The target is a DUF2218 domain-containing protein from Paracoccus.

Target sequence: MQEQSLRTGRFETPNAAKYVTQLCKHFGHKVPASIEGNRGQVTFAIGAAVMVADDAALTVTLSGSDAEALAQMQQTIDDHLQRFAFREDFSGMTWGAAT

Starting minibinder sequence: SIFDEKEVLKKGLKSFEQMLSDGMTEGTPEELLDDFMKDRIQLAKLLSPNKKLTKEQKEYFKLMKKLMKKNPKEVEKLVKKGKKEYAKKLKKSQ

Predicted starting complex, target first:
């Protein structure tokens, strides 16, 4: 049975739905990605990301087999949001502890 | 090098155009090319079970960056097109 660790990040923004679309479209060129309503999912070789938007925030939940996988995906999400959300002076999501 | 340089450049320009179409259009052509190369390296690591690039992959991305830098007019053309197309999308969403 596979064990998975989770890590959740939050970015307060009125533009969360746009970022879900941008992230899923961008990663979807290379990996499985889907969007349904305000929720997106992307699957990497080392784990997965679930992205949820509401009027106040973007929430990203990462799942992976170890801390290194989570850290790498976390950095990738932050780096991409810095590029997509440059007008909001993005400086990283607020990431919770791995569980 | 074991790579076909024409194919490396072609793939690089195509993937760069895709990045721009995704809305990564803010910056100079040089800044956007740097962002592009970082993006490609990050994705390659996420697709690798051991989270690392092979020596062959490192050489591939180094060559791609070199070839794209040697073709600044092609890069600038894609950036100009990408900025226009993204601006058009923003108007439609208003």

All structures and binding changes described here are computational predictions, and none has been checked by measurement.

Q18N/G23Q is predicted to be strongly unfavorable for binding relative to the starting design, which remains the current lead. Binder Q18, in helix 1, originally rests against target H29, while loop residue G23 grazes target Q22 and F84. The mutant cannot be placed reliably on the target. The shorter N18 may miss H29, or the loop may lack room for a side chain at 23.

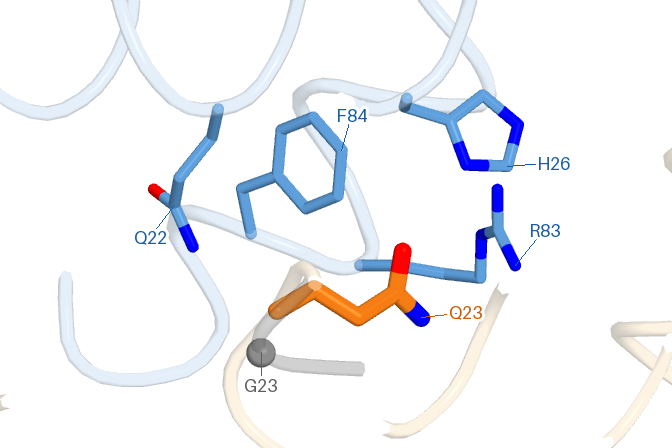
G23Q near target Q22, H26, R83 and F84, with the old residue in gray, the new one in orange and target residues in blue. Dashes in these pictures mark polar contacts in a single prediction; the discussion ignores those that don't recur across predictions.

L46A/K51R on the binder sends predicted binding sharply down from the current lead. L46, in helix 2, nestles among target F44, I46, Q72, M73 and T76 and forms a backbone hydrogen bond with A45; alanine keeps only the F44 contact. Salt bridges appear from binder R51 to target E68 and from binder D35 to target R83, but apparently cannot make up for the lost hydrophobic packing.

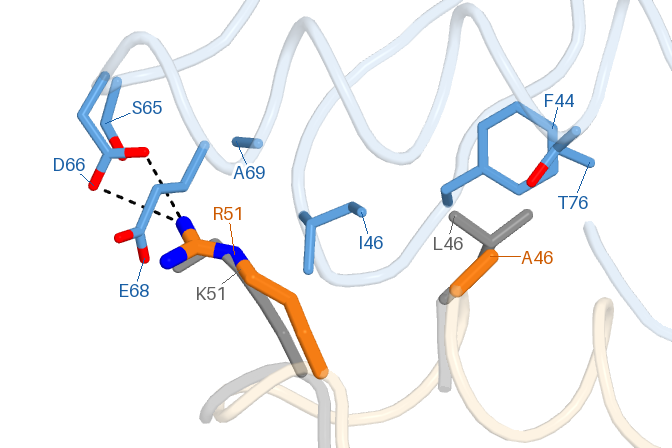
L46A/K51R with target F44, I46, D66, E68, A69 and T76.

Engineered into the current lead, D22N/R40H greatly loosens modelled binding. Binder D22, in helix 1, hydrogen-bonds to target H26 and H29 and makes a backbone hydrogen bond with Q22. N22 merely lies against target K25 and H26, and binder M24 loses its H26 contact. H40 removes a positive charge near target K30, so the lost hydrogen bonds seem the likelier cause.

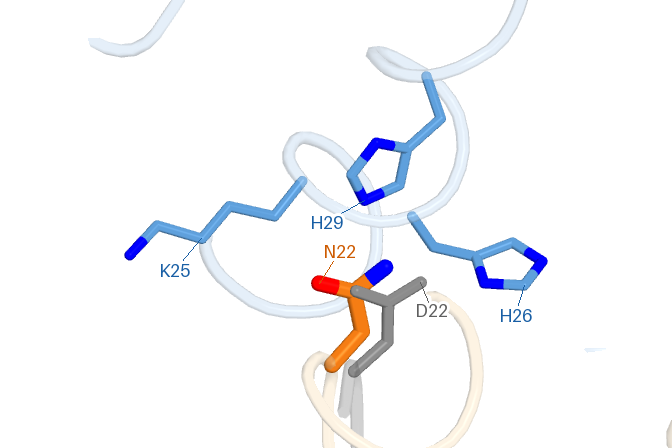
D22N with target K25, H26 and H29.

In terms of binding, G23Y/L46K is expected to make the binder far inferior to the current lead. No dependable complex emerges. Lysine would bring a charge into the largely nonpolar site at target F44, I46 and M73, while tyrosine could crowd the binder loop against target Q22 and F84. Either might suffice.

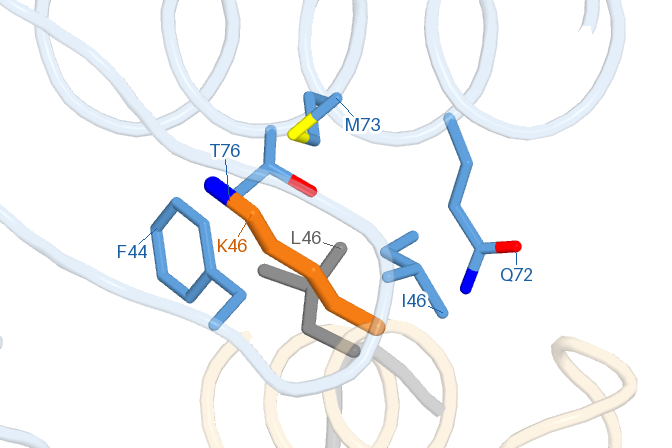
L46K overlaid on the earlier pose, with target F44, I46, Q72, M73 and T76.

D39T/L46Y is computed to be highly unfavorable. In the current lead, helix 2 residue D39 hydrogen-bonds to target H26 and H80. Threonine probably cannot bridge these histidines as a carboxylate does, and tyrosine may be too large for the leucine site, although the mutant's placement is too uncertain to show either effect.

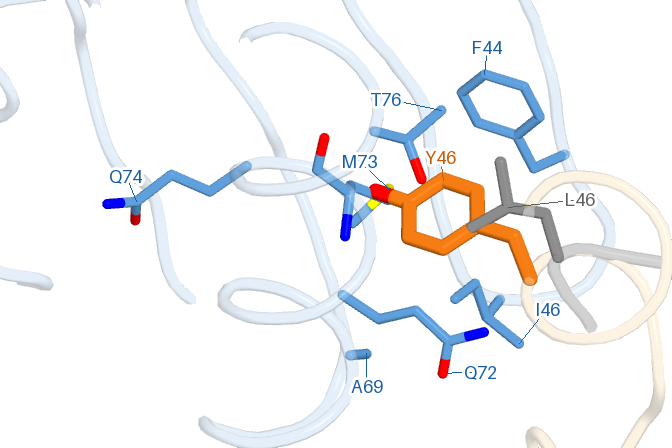
L46Y overlaid on the earlier pose, with target F44, I46, A69, Q72, M73 and T76.

With D39F/R40L on the binder, predicted binding falls far below that of the current lead. The design has no well-defined bound position. Leucine would relieve the repulsion between binder R40 and target K30, but phenylalanine cannot accept the hydrogen bonds from target H26 and H80, which plausibly matters more.

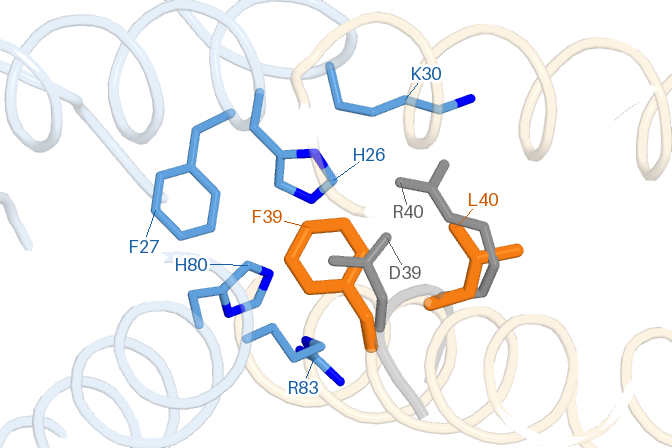
D39F/R40L overlaid on the earlier pose, with target H26, F27, K30, H80 and R83.

Introduced into the current lead, M24F/D35Y loosens predicted binding. In the binder loop, F24 meets the same target residues as methionine: H26, H80, R83 and F84. In helix 2, Y35 leans on target R83 in place of a backbone hydrogen bond, and the backbone hydrogen bond between binder D22 and target Q22 also disappears. The bulkier rings may disturb the neighboring polar contacts.

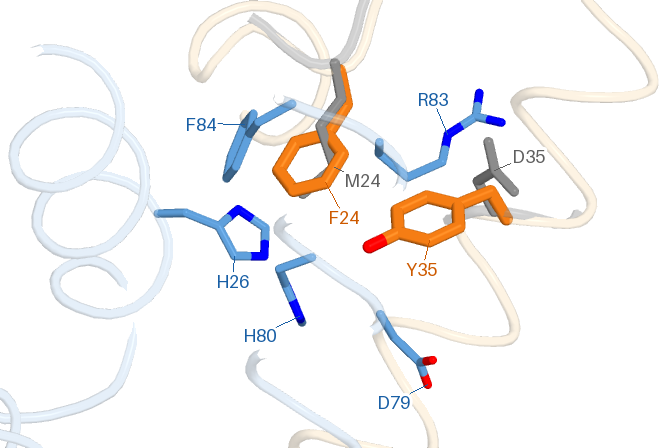
M24F/D35Y with target H26, D79, H80, R83 and F84.

D39Q/L46W is predicted to make the binder much inferior to the current lead. No reliable binding geometry is found. Glutamine can hydrogen-bond, but is longer than aspartate and uncharged, and may fit target H26 and H80 poorly. Tryptophan may overfill the site beside target F44 and M73.

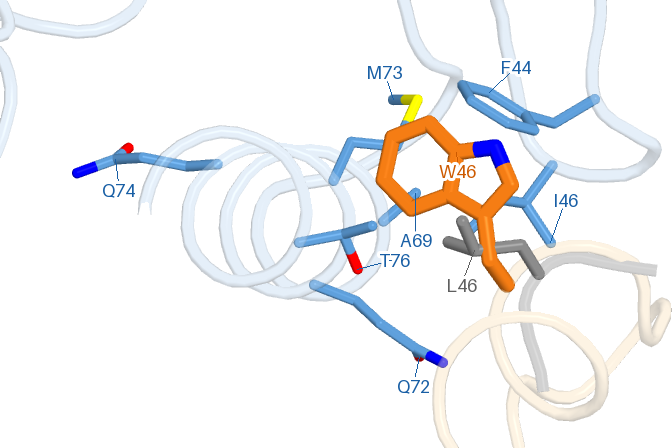
L46W overlaid on the earlier pose, with target F44, I46, A69, Q72, M73 and T76.

K45R/Y86F has essentially no effect on computed binding and is not carried forward. Binder position 45 only skims target I46 and Q72 with either basic side chain. In helix 4, binder Y86 lightly brushes target K18 and Q22, and phenylalanine still brushes Q22. Such conservative changes at the rim probably leave the main interactions alone.

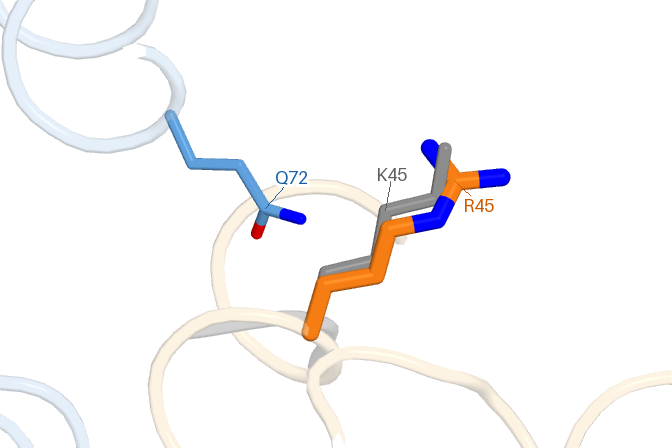
K45R with target Q72.

M24A/K89Q on the binder brings predicted binding down from the current lead. Alanine keeps the contact with target F84 but no longer reaches H26, H80 or R83. Q89 removes a positive charge near target K25 without forming a steady contact of its own. The lost packing seems to outweigh any electrostatic relief in this design.

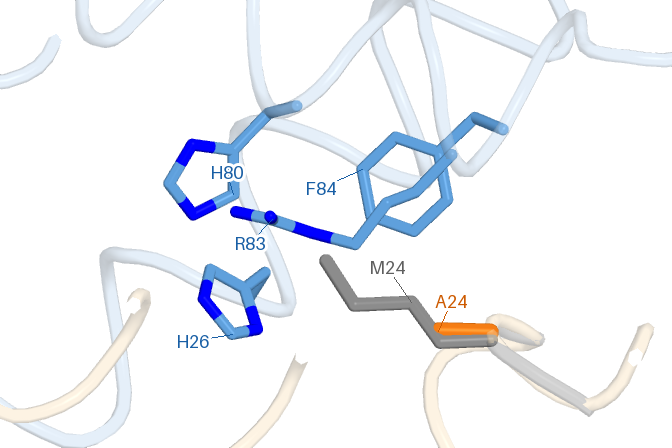
M24A with target H26, H80, R83 and F84.

Built into the current lead, D22K/E26Q severely loosens modelled binding. The mutant has no trustworthy placement. Lysine would replace the hydrogen-bond acceptor for target H26 and H29 with a positive charge near target K25. Glutamine would remove the salt bridge between binder loop residue E26 and target R87. Both changes may suit this basic surface poorly.

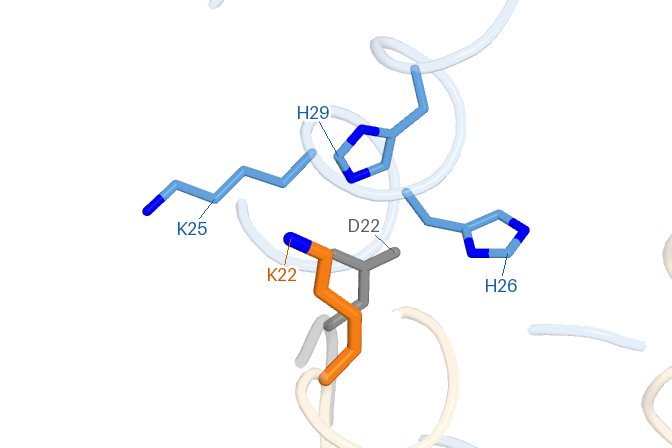
D22K with target K25, H26 and H29.

In terms of binding, S21D/L43I is expected to make the binder superior to the current lead, and this design takes its place. Where serine only grazed target K25, D21 forms a salt bridge, and binder D22 now pairs with the same lysine. In helix 2, the branched I43 keeps leucine's contact with target F27 and adds K30. Better charge pairing and closer packing may both contribute.

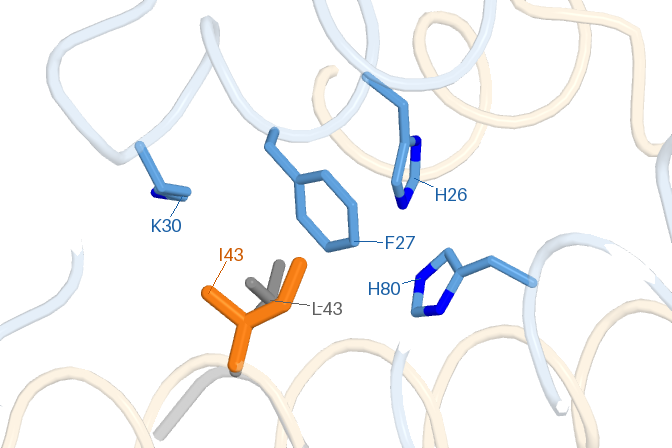
L43I with target H26, F27, K30 and H80.

Q42R/S48N is predicted to be unfavorable relative to the new lead. Binder R42 stays against target T76 and turns glutamine's hydrogen bond with target D79 into a salt bridge. Loop position 48 remains at the fringe of target A45 and I46. These contacts do not explain the decline.

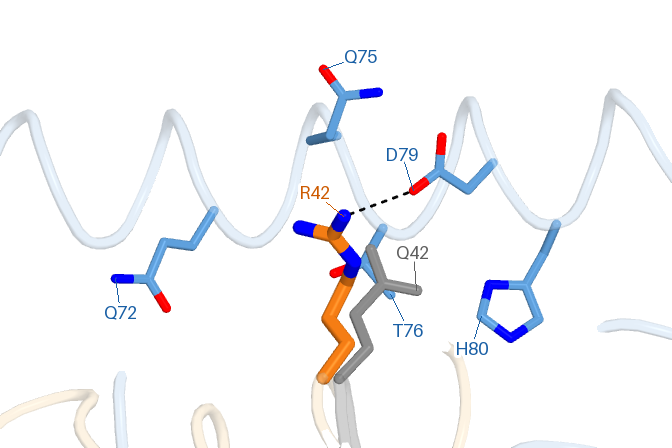
Q42R with target Q72, Q75, T76, D79 and H80.

With E26K/L47F on the binder, computed binding is down against the current lead. K26 still lies against target F86 but loses the salt bridge to target R87, bringing a like charge to that area. F47 adds target K30 to leucine's contact with V31. The charge reversal may be responsible, though a poor fit of the larger ring cannot be excluded.

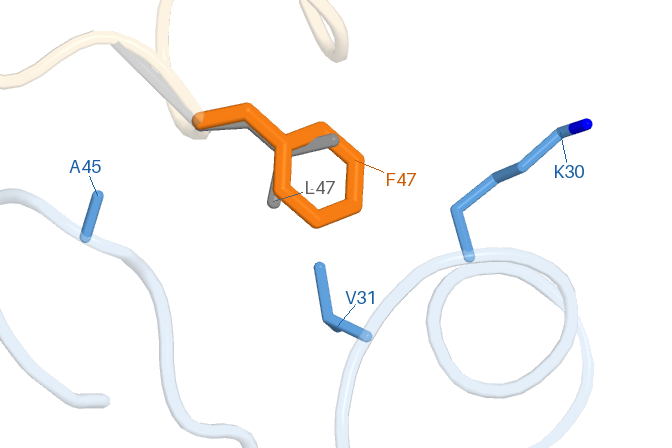
L47F with target K30, V31 and A45.

Engineered into the current lead, M24G/E26D roughly preserves predicted binding and is not adopted. Glycine gives up methionine's packing, retaining only glancing contact with target R83, F84 and F86, and D26 loses the salt bridge to target R87. Binder K51 also leaves target Q72. However, binder M19 now meets target R83 and binder Y86 meets target F86. These adjustments may compensate, suggesting that M24 is dispensable in some settings.

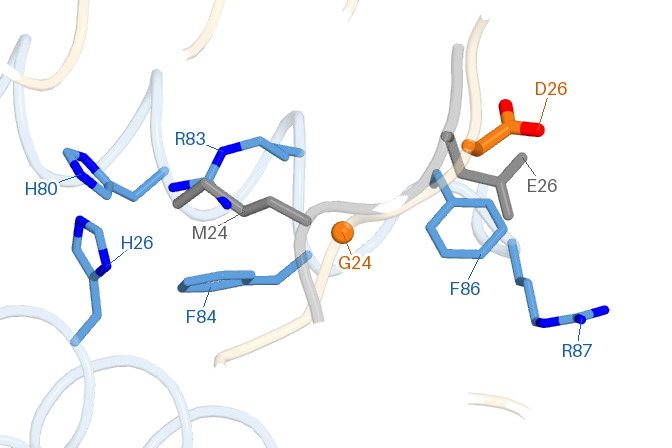
M24G/E26D with target H26, H80, R83, F84, F86 and R87.

T25V/D35N is predicted to make the binder superior to the current lead, and both mutations are kept. Loop residue T25 has no stable partner, whereas valine sits against the ring of target F86, as binder Y86 now does too. N35 trades the salt bridge that D35 makes with target R83 for a hydrogen bond and packing. Binder E26 loses its salt bridge to target R87, so added nonpolar contact plausibly outweighs the lost charge pairs.

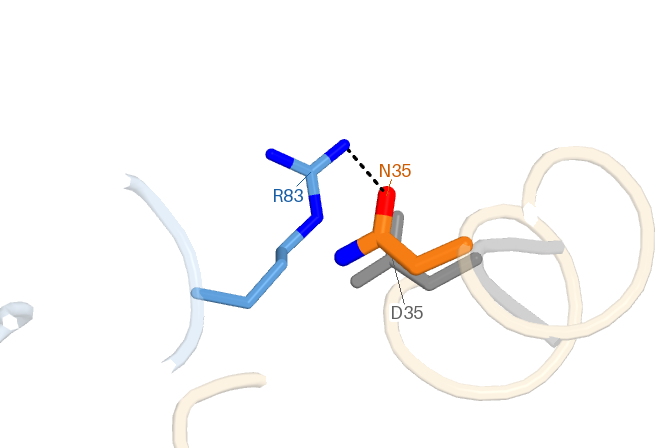
D35N with target R83.

E26G/K51G is computed to be favorable, and this design becomes the current lead. G26 largely withdraws from target F86. G51 gives up lysine's packing against target I46, E68, A69 and Q72 and its salt bridge to D66, forming a backbone hydrogen bond with Q72 instead. Binder Q42 loses packing against target D79 but gains a hydrogen bond to R83, and binder Y86 reaches target R87. More flexible loops may let the helices settle better.

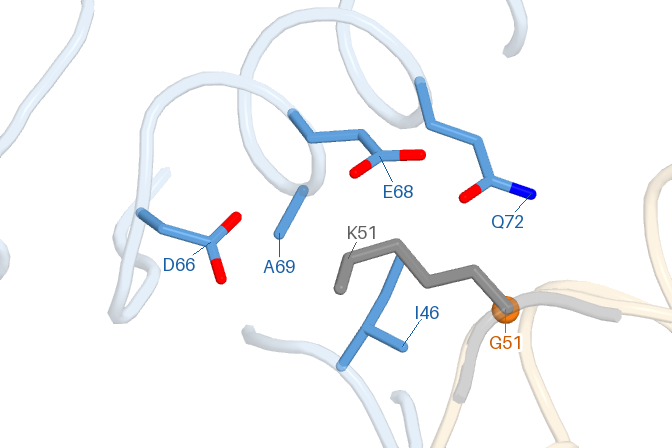
K51G with target I46, D66, E68, A69 and Q72.

D39H/G51Q on the binder drives predicted binding far below that of the current lead. The complex cannot be modelled with confidence. A bulkier histidine probably cannot reproduce aspartate's hydrogen bonds with target H26 and H80, in keeping with the other replacements of binder D39. Q51 may also disfavor the loop conformation that reaches target Q72.

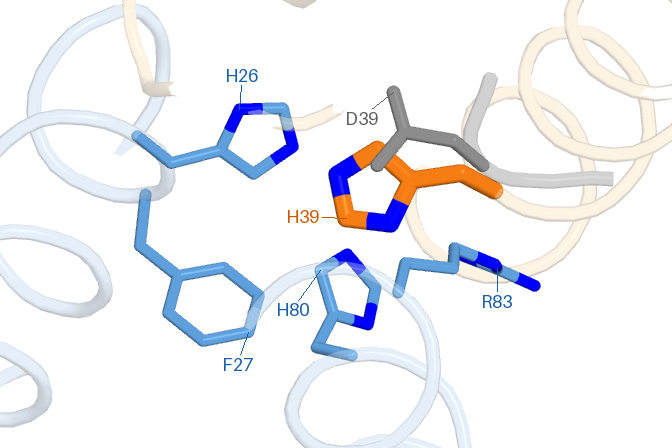
D39H overlaid on the earlier pose, with target H26, F27, H80 and R83.

Introduced into the current lead, G26E/I43T greatly loosens predicted binding. The smaller, polar T43 keeps contact with target K30 but loses F27. E26 returns to target F86, while the links from binder Q42 to target R83 and from binder Y86 to target R87 vanish. Both the lost hydrophobic contact and the reversal of those earlier gains may contribute.

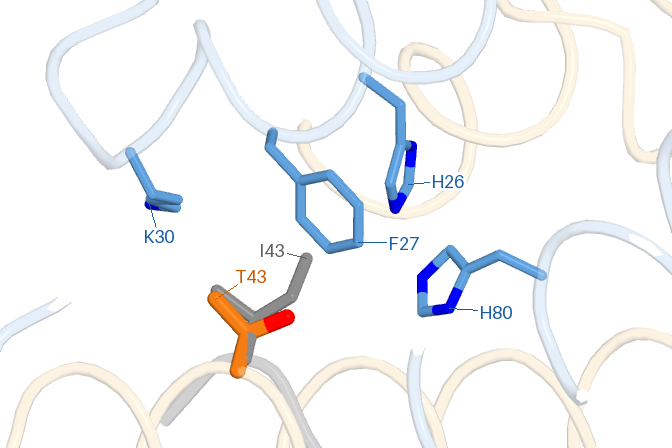
I43T with target H26, F27, K30 and H80.

The best design overall carries S21D/T25V/E26G/D35N/L43I/K51G. It is predicted to bind far better than the starting design, and its interface is modelled with confidence.

Final sequence: SIFDEKEVLKKGLKSFEQMLDDGMVGGTPEELLDNFMKDRIQIAKLLSPNGKLTKEQKEYFKLMKKLMKKNPKEVEKLVKKGKKEYAKKLKKSQ

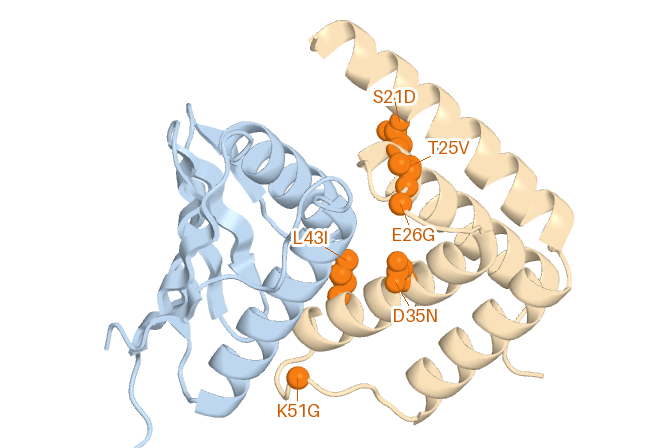
The final complex, with the target in pale blue, the binder in pale orange and side chains that differ from the start as orange spheres.

The predictions favor a binder anchored by two aspartates and a leucine: D22 for target H26 and H29, D39 for target H26 and H80, and L46 for the site lined by target F44, I46, Q72 and T76. Around these, they favor an acid at 21 facing target K25, isoleucine at 43 against target F27 and K30, and a small hydrophobic residue at 25 against target F86. Neutral amides at 35 and 42 suit the region around target R83 and D79, and glycines at loop positions 26 and 51 accompany a further predicted gain. Because mutations always come in pairs, each single-position preference is an inference.

The predictions argue most strongly against replacing binder D22, D39 or L46, since every design that does so fares far worse. They also disfavor designs with a larger residue in place of G23, a polar residue at 43, or a positive charge at 26 or 42. Salt bridges alone are a poor guide: some designs add them and decline, while others shed them and improve as packing and hydrogen bonds form.